Mutating an antibody Fv against YunG

The target is the uncharacterized protein YunG from Bacillus subtilis.

Target sequence: MEHVKYILKQSWSRHSSSKWTEECPSCGQCGVTALVIQDHFGGTIFKTRVDESWHFYNSINGVVYDFTSEQFQAPIEYQHIPSSREEAFLDTNEEQYQHLREAFSRHMNSISEET

Starting Fv, with heavy chain (HC) and light chain (LC) each numbered sequentially: VH: EVQLVQSGAEVKKPGESLKISCKGSGYNSDDNQIAWVRQMPGKGLEWMGMIDPEKSQTRYSPSFQGQVTISADKSITTAYLQWSSLKASDTAMYYCARYDFGLYGTLAYWGQGTLVTVSS VL: DIVMTQTPLSSPVTLGQPASISCRSSQSLSEEYRVVRLSWLQQRPGQPPRLLIYKVSDRFSGVPDRFSGSGAGTDFTLKISRVEAEDVGVYYCMQARNDLWTFGGGTKVEIK

Co-folded model of the target and the binder:
């Protein structure tokens, strides 16, 4: 998963979330990231309550991963509530989603060509 | 270079326990999902299940749930496949394989196999 | 549960001639937005499986360009453009939709 985390960090931008910064590249990215990870690796989307909002994350081969956990100052509670693409998409929009999806696919292909 | 080295062949009797191993090298152990695959004599490949050693999370194929135990020791980059009571029908070649998520999570790297023979 | 059906079960081929192996899934592996995670393995006699193709058509490192993959939906194909002696073995497709890894039954390629 270190390769996936690296590719995500290269792919996140202001165009995938308005909360992006160099200091917090994963900020505001949880919904859009959950969608793009599911696109490339399959699995399911989970959600948990963080303050007044839903936080989205992934299951891959039945193992839980939160690729945007670094946006949080302290560990959060993971409730593993099943979610959907439809719910995660409400946390983003078509432009942000397509941008991250295309950037992630491009960086994935670049690493494959180097190996 | 990714390498998976499995423990040696085993000859066992029905009812005995067994634990076979798969030691990995040439990769970052923190991100590593490992699968076990059975090949019965003259037959095809069957996915048995997998483990993420970092998270200590396992998943079993429905056909193998309750039949075997998959475990790992991340400190030595080793995964295990274990039976509490072997049956003659457990006679097979057992492979470990590593997922490569740079290749979209496919089973990219395979161990040499461990032949398990269970006979009275 | 997705069943993968391979044809033919055995493919005797003359050296230097092409071989074509089919893999059919019981459900579509294609969905809008999702990468199709269909792979091909080669198992030479007495050897462990070896990855040939991933993501339907992408060759793994070190795999000769005489191997090619194609397909979509429920129908996928592995082709060997010119069969060589070292290509003898059993070929498996595999997929991981629904977090379950399933294999086709295998296709034996042999020299006639």
């Amino acid at each position: 998963m270190e390769h996936v985390k690296y590719i995500l960090k290269q792919s996140w931008s202001r165009h995938s979330s308005s909360k992006w910064t160099e200091e917090c590249p994963s900020c505001g990215q949880c919904g859009v990231t959950a969608l793009v990870i599911q696109d490339h690796f399959g699995g399911t989307i989970f959600k948990t309550r963080v303050d007044e909002s839903w936080h989205f994350y992934n299951s891959i081969n039945g193992v839980v991963y939160d690729f945007t956990s670094e946006q949080f100052q302290a560990p959060i509670e993971y409730q593993h509530i099943p979610s959907s693409r439809e719910e995660a998409f409400l946390d983003t929009n078509e432009e942000q989603y397509q941008h991250l999806r295309e950037a992630f696919s491009r960086h994935m292909n670049s690493i494959s060509e180097e190996t | 270079e990714v390498q998976l080295v499995q423990s040696g062949a085993e000859v066992k009797k029905p009812g005995e326990s067994l634990k076979i191993s798969c030691k990995g090298s040439g990769y970052n152990s923190d991100d590593n999902q490992i699968a076990w695959v059975r090949q019965m004599p003259g037959k095809g490949l069957e996915w048995m299940g997998m483990i993420d050693p970092e998270k200590s999370q396992t998943r079993y194929s429905p056909s193998f749930q309750g039949q075997v135990t998959i475990s790992a020791d991340k400190s030595i980059t080793t995964a295990y496949l274990q039976w509490s009571s072997l049956k003659a029908s457990d006679t097979a070649m057992y492979y470990c394989a590593r997922y490569d998520f740079g290749l979209y999570g496919t089973l990219a790297y395979w161990g040499q196999g461990t032949l398990v023979t269970v006979s009275s | 549960d997705i069943v993968m059906t391979q044809t033919p079960l055995s493919s005797p081929v003359t050296l230097g001639q092409p071989a074509s192996i089919s893999c059919r899934s019981s459900q579509s592996l294609s969905e809008e937005y999702r990468v199709v995670r269909l792979s091909w393995l080669q198992q030479r006699p007495g050897q462990p499986p070896r990855l040939l193709i991933y993501k339907v058509s992408d060759r793994f490192s070190g795999v000769p360009d005489r191997f090619s993959g194609s397909g979509a939906g429920t129908d996928f194909t592995l082709k060997i453009s010119r069969v060589e002696a070292e290509d003898v073995g059993v070929y498996y497709c595999m997929q991981a939709r629904n977090d379950l890894w399933t294999f086709g039954g295998g296709t034996k390629v042999e020299i006639k």

Every structure and effect on binding described here comes from computation, not experiment.

Problem: Round 1 combines HC K55F, HC G102L and LC V35P. HC K55 rests against target V63 and Y65, HC G102 grazes target M108, and LC V35 touches target H40 and shares a backbone hydrogen bond with target D39. Is stronger binding predicted?

Solution: No, predicted binding weakens greatly, so the starting Fv remains the parent sequence, the best design so far. No reliable complex emerges to explain why. Proline lacks a backbone NH and might disrupt the pairing with target D39, but no mutation is tested alone.

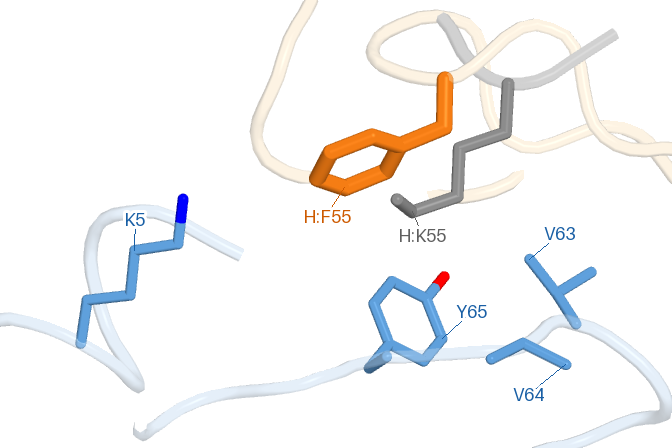
HC K55F with target K5, V63, V64 and Y65, showing the old side chain in gray, the new in orange and target residues in blue. Throughout, dashed lines are the polar contacts of just the one model drawn; some don't hold up in repeat predictions, and the text doesn't count them.

Problem: Round 2 makes HC F101S, LC Y33E and LC V35H. HC F101 lies against target M1, F41 and I60. LC Y33 meets target Y97 and bonds through its backbone to target R101, while LC V35 contacts target D39 and H40. What is the expected effect?

Solution: Binding is expected to diminish sharply, and the parent sequence stays. The Fv cannot be placed with confidence. Replacing two aromatic rings with polar groups plausibly costs hydrophobic packing.

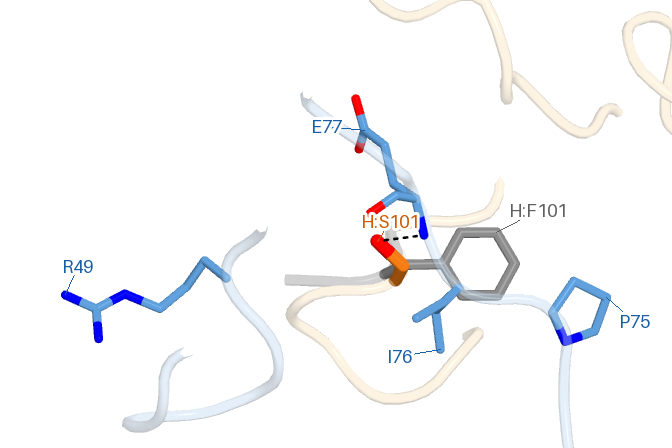
HC F101S with target R49, P75, I76 and E77, the old binder overlaid on the new pose.

Problem: Round 3 pairs HC D31N with LC R34H. HC D31 touches target M1 and bonds to its backbone. LC R34 hydrogen-bonds to target Q38 and sits near the similarly charged target R85. Is this variant a predicted improvement?

Solution: No, it is a step backward and is dropped. The Fv docks differently, with HC N31 brushing target R106. LC H34 pairs backbones with target H40 and touches target F41 and G42. These contacts apparently fail to replace the old ones.

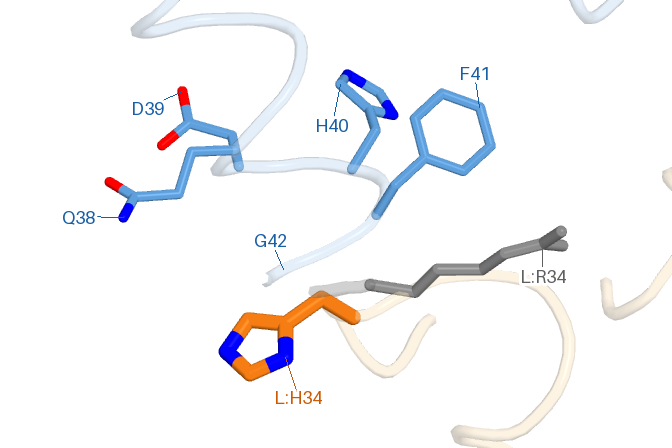
LC R34H with target Q38 through G42, the old binder overlaid on the new pose.

Problem: In round 4, LC Y33G removes the ring that leans on target Y97. Does it bring stronger predicted binding?

Solution: No, modelled binding roughly matches that of the parent sequence, which is retained. Glycine preserves the backbone hydrogen bond to target R101. The ring may contribute little, or new contacts, such as LC Y54 bonding to target S112, may offset its loss.

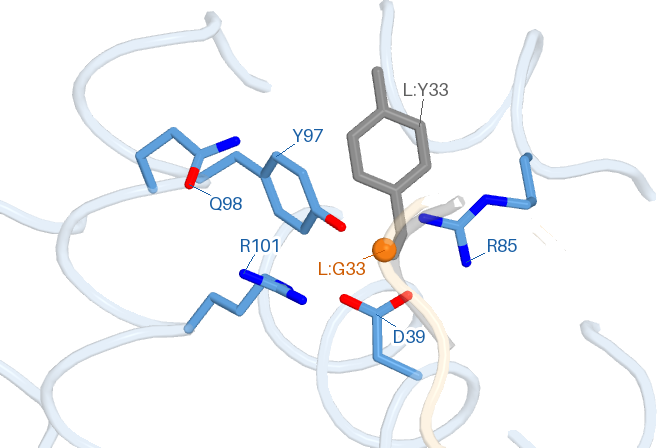
LC Y33G with target D39, R85, Y97, Q98 and R101.

Problem: Round 5 tries HC D31N, D52I and G102Y. HC D31 contacts target M1, HC D52 touches target V63 and hydrogen-bonds to target Y65, and HC G102 skims target M108. How is binding expected to respond?

Solution: It is expected to fall steeply, and none of these mutations is kept. Without a trustworthy pose, a lost bond to target Y65 and crowding by the new tyrosine are only guesses at the cause.

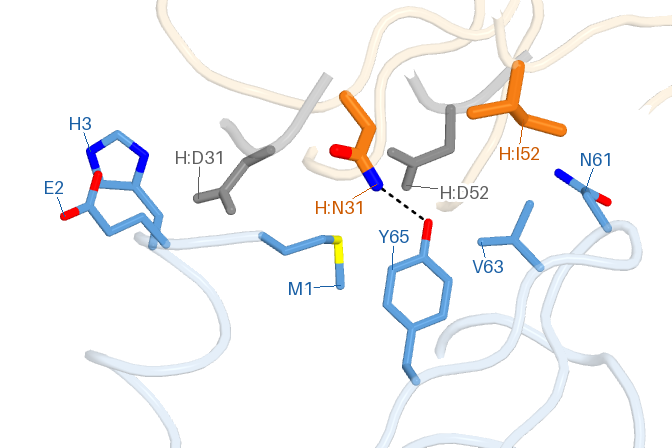
HC D31N and D52I with target M1, E2, H3, N61, V63 and Y65.

Problem: Round 6 introduces HC D31V and G102L, changing the aspartate at target M1 and the glycine beside target M108. Is this predicted to improve on the parent sequence?

Solution: Yes, and both mutations carry forward. HC V31 settles against target Y65 and F67, while HC L102 meets target I111 and bonds through its backbone to target S112. HC D30 now touches target V4 and hydrogen-bonds to the backbone of target V4 and K5. Burying aliphatic side chains and anchoring CDR-H1 probably help, though the two mutations' shares cannot be separated. HC G102L was also in round 1, so a failed combination need not condemn each member.

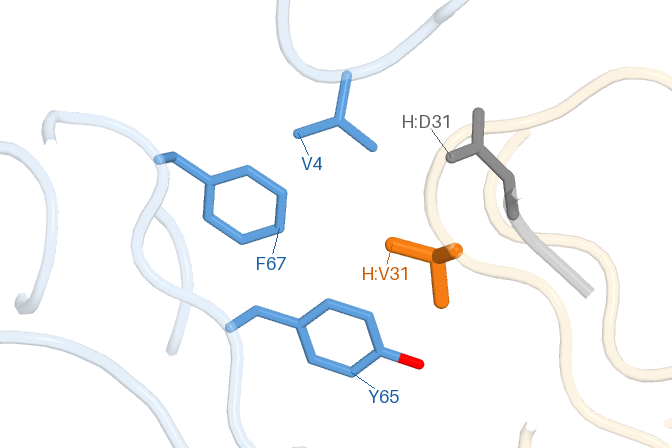
HC D31V with target V4, Y65 and F67, the old binder overlaid on the new pose.

Problem: Round 7 makes HC N28D, HC A108G and LC R97Q. HC N28 touches target M1, and the other two have no lasting target contact. Does predicted binding strengthen?

Solution: Yes, stronger binding is predicted, and all three join the parent sequence. HC D28 bonds through its backbone to target H3, while the other two remain out of contact. Some bonds disappear, including that of LC R37 to the backbone of target F41, so the contacts do not readily explain the gain.

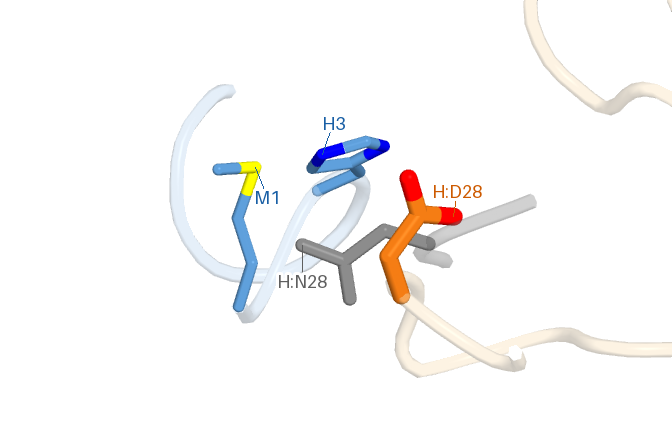
HC N28D with target M1 and H3.

Problem: Round 8 combines HC D30F, HC L102V and LC W101T. HC D30 touches target H3 and V4 and bonds to the backbone of target V4 and K5. HC L102 meets target I111, and LC W101 hydrogen-bonds to target N61. What effect is expected?

Solution: Predicted binding probably diminishes, and the parent sequence stands. HC F30 lies against target E2, HC V102 only grazes target M108 and S112, and LC T101 scarcely reaches target N61. Phenylalanine cannot reproduce aspartate's hydrogen bonds, and the two smaller side chains may be too short.

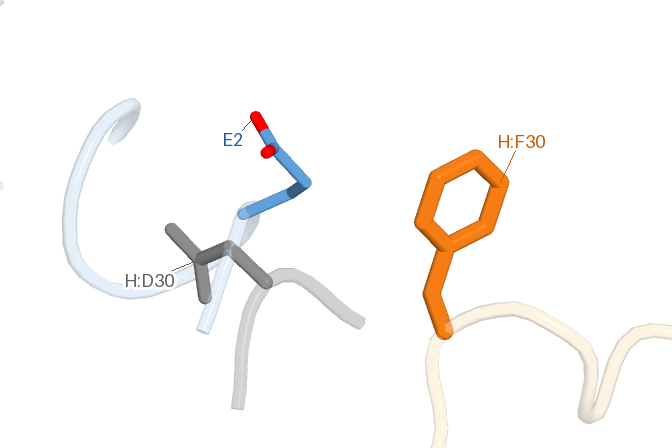
HC D30F with target E2, the old binder overlaid on the new pose.

Problem: Round 9 tests LC E32P and R34S. LC E32 has no consistent target contact, while LC R34 rests on target Q38. Is an improvement predicted?

Solution: No, this is a step backward, and both are discarded. LC P32 remains out of contact, and LC S34 only brushes target D39 and R101. HC D30 also slips from target V4 and K5 to target M1 and E2, suggesting that changes in CDR-L1 can unsettle distant contacts.

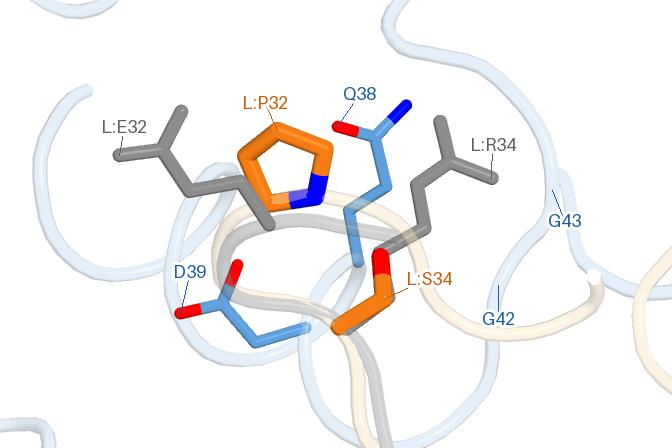
LC R34S and E32P with target Q38, D39, G42 and G43.

Problem: In round 10, HC Y104F removes the hydroxyl from a ring lying against target H40 and M108. Does modelled binding become stronger?

Solution: No, modelled binding weakens, so tyrosine stays. Phenylalanine keeps both partners, leaving no clear local explanation, but HC D30 again leaves target V4 and K5. The hydroxyl bonds to target N109 in the starting design and may suit these polar surroundings.

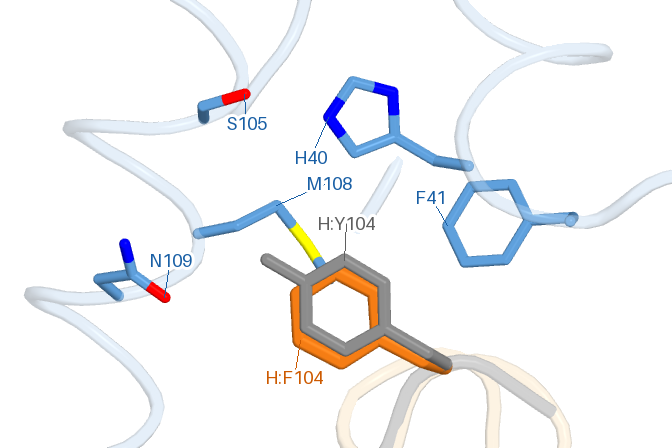
HC Y104F with target H40, F41, S105, M108 and N109.

Problem: Round 11 makes HC S29F, replacing a serine that lightly touches target H3. What is the expected effect on binding?

Solution: A large loss is expected, and serine is retained. The ring finds no stable target partner, HC D30 loses target V4 and K5, and HC D28 approaches the likewise negative target E2. The added bulk probably displaces CDR-H1.

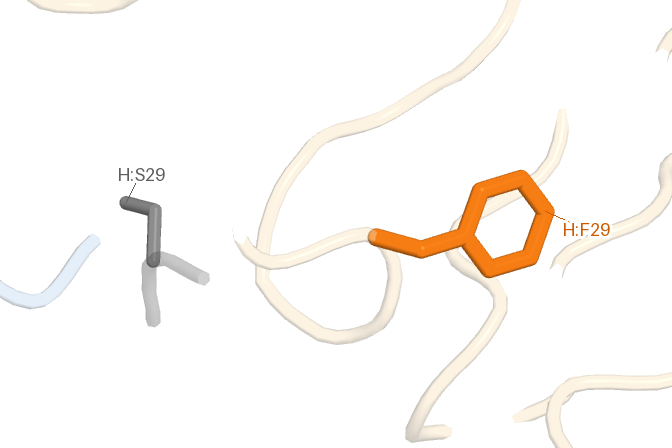
HC S29F, the old binder overlaid on the new pose, with no target residue near enough to draw.

Problem: Round 12 pairs HC D28Q with HC D52I. HC D28 bonds through its backbone to target H3. HC D52 touches target V63 and Y65, hydrogen-bonding to the latter. Is this variant predicted to surpass the parent sequence?

Solution: No, it is a long step backward and is set aside. HC Q28 bonds to target E2, HC I52 keeps only target V63, and HC D30 loses target V4 and K5. Isoleucine cannot accept a bond from tyrosine's hydroxyl, which may hurt here and in round 5, although neither round isolates it.

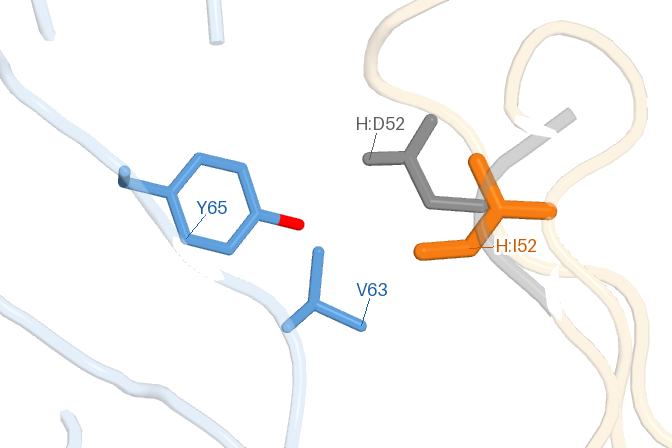
HC D52I with target V63 and Y65.

Problem: Round 13 tries HC Q33W. The glutamine hydrogen-bonds to target N61, Y65 and the backbone of target I60. Is tighter binding predicted?

Solution: No, predicted binding is far weaker, so glutamine remains. Tryptophan covers target I60, N61, V63 and Y65 but bonds only to the last, and HC D30 loses target V4 and K5. Broader packing seems a poor substitute for a fitted polar network.

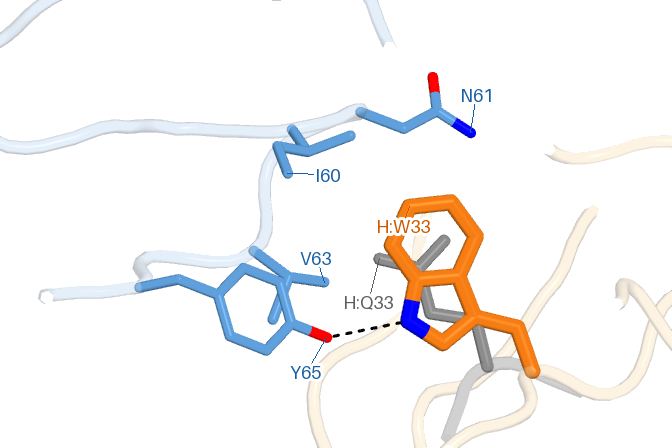
HC Q33W with target I60, N61, V63 and Y65.

Problem: Round 14 makes LC L100G, removing a CDR-L3 side chain with no regular target contact. What should this do to predicted binding?

Solution: It is expected to enhance binding, and the mutation is kept. The glycine backbone bonds to target N61 as LC W101 gives up its bond there, and HC Y99 gains contact with target I60. Glycine's flexibility may let the loop sit more comfortably.

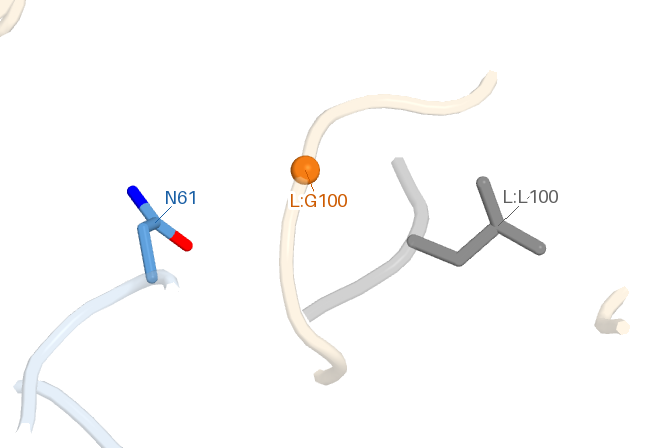
LC L100G with target N61.

The best design carries HC N28D, D31V, G102L and A108G with LC R97Q and L100G. Its interface is modelled confidently, and it is predicted to bind far better than the starting Fv.

Final sequence: VH: EVQLVQSGAEVKKPGESLKISCKGSGYDSDVNQIAWVRQMPGKGLEWMGMIDPEKSQTRYSPSFQGQVTISADKSITTAYLQWSSLKASDTAMYYCARYDFLLYGTLGYWGQGTLVTVSS VL: DIVMTQTPLSSPVTLGQPASISCRSSQSLSEEYRVVRLSWLQQRPGQPPRLLIYKVSDRFSGVPDRFSGSGAGTDFTLKISRVEAEDVGVYYCMQAQNDGWTFGGGTKVEIK

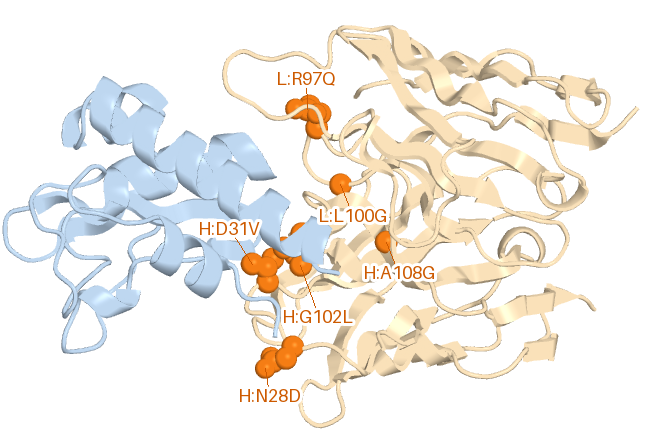
The final complex, with the target pale blue, the binder pale orange and side chains that differ from the start as orange spheres.

What does YunG want from a binder? The predictions favor aliphatic side chains at HC 31, against target Y65 and F67, and at HC 102, against target M108 and I111, a pair that succeeds together. In the best model, aromatic HC F101 lies among target V4, I7, F41 and M108, and tyrosine is preferred to phenylalanine at HC 104.

The predictions also favor compact polar side chains: HC D30 on the backbone of target V4 and K5, HC Q33 at target I60, N61 and Y65, and HC D52 at target Y65. Loss of the HC D30 contacts accompanies several setbacks, though it may be a symptom. LC R34 rests on target Q38, while LC V35 and a flexible LC G100 offer their backbones to target D39 and N61, respectively.

The models argue against bulky aromatics at HC 29 and 33. Less certainly, because these are tried only in combinations, they discourage isoleucine at HC 52, shrinking HC F101, and replacing LC R34 or V35.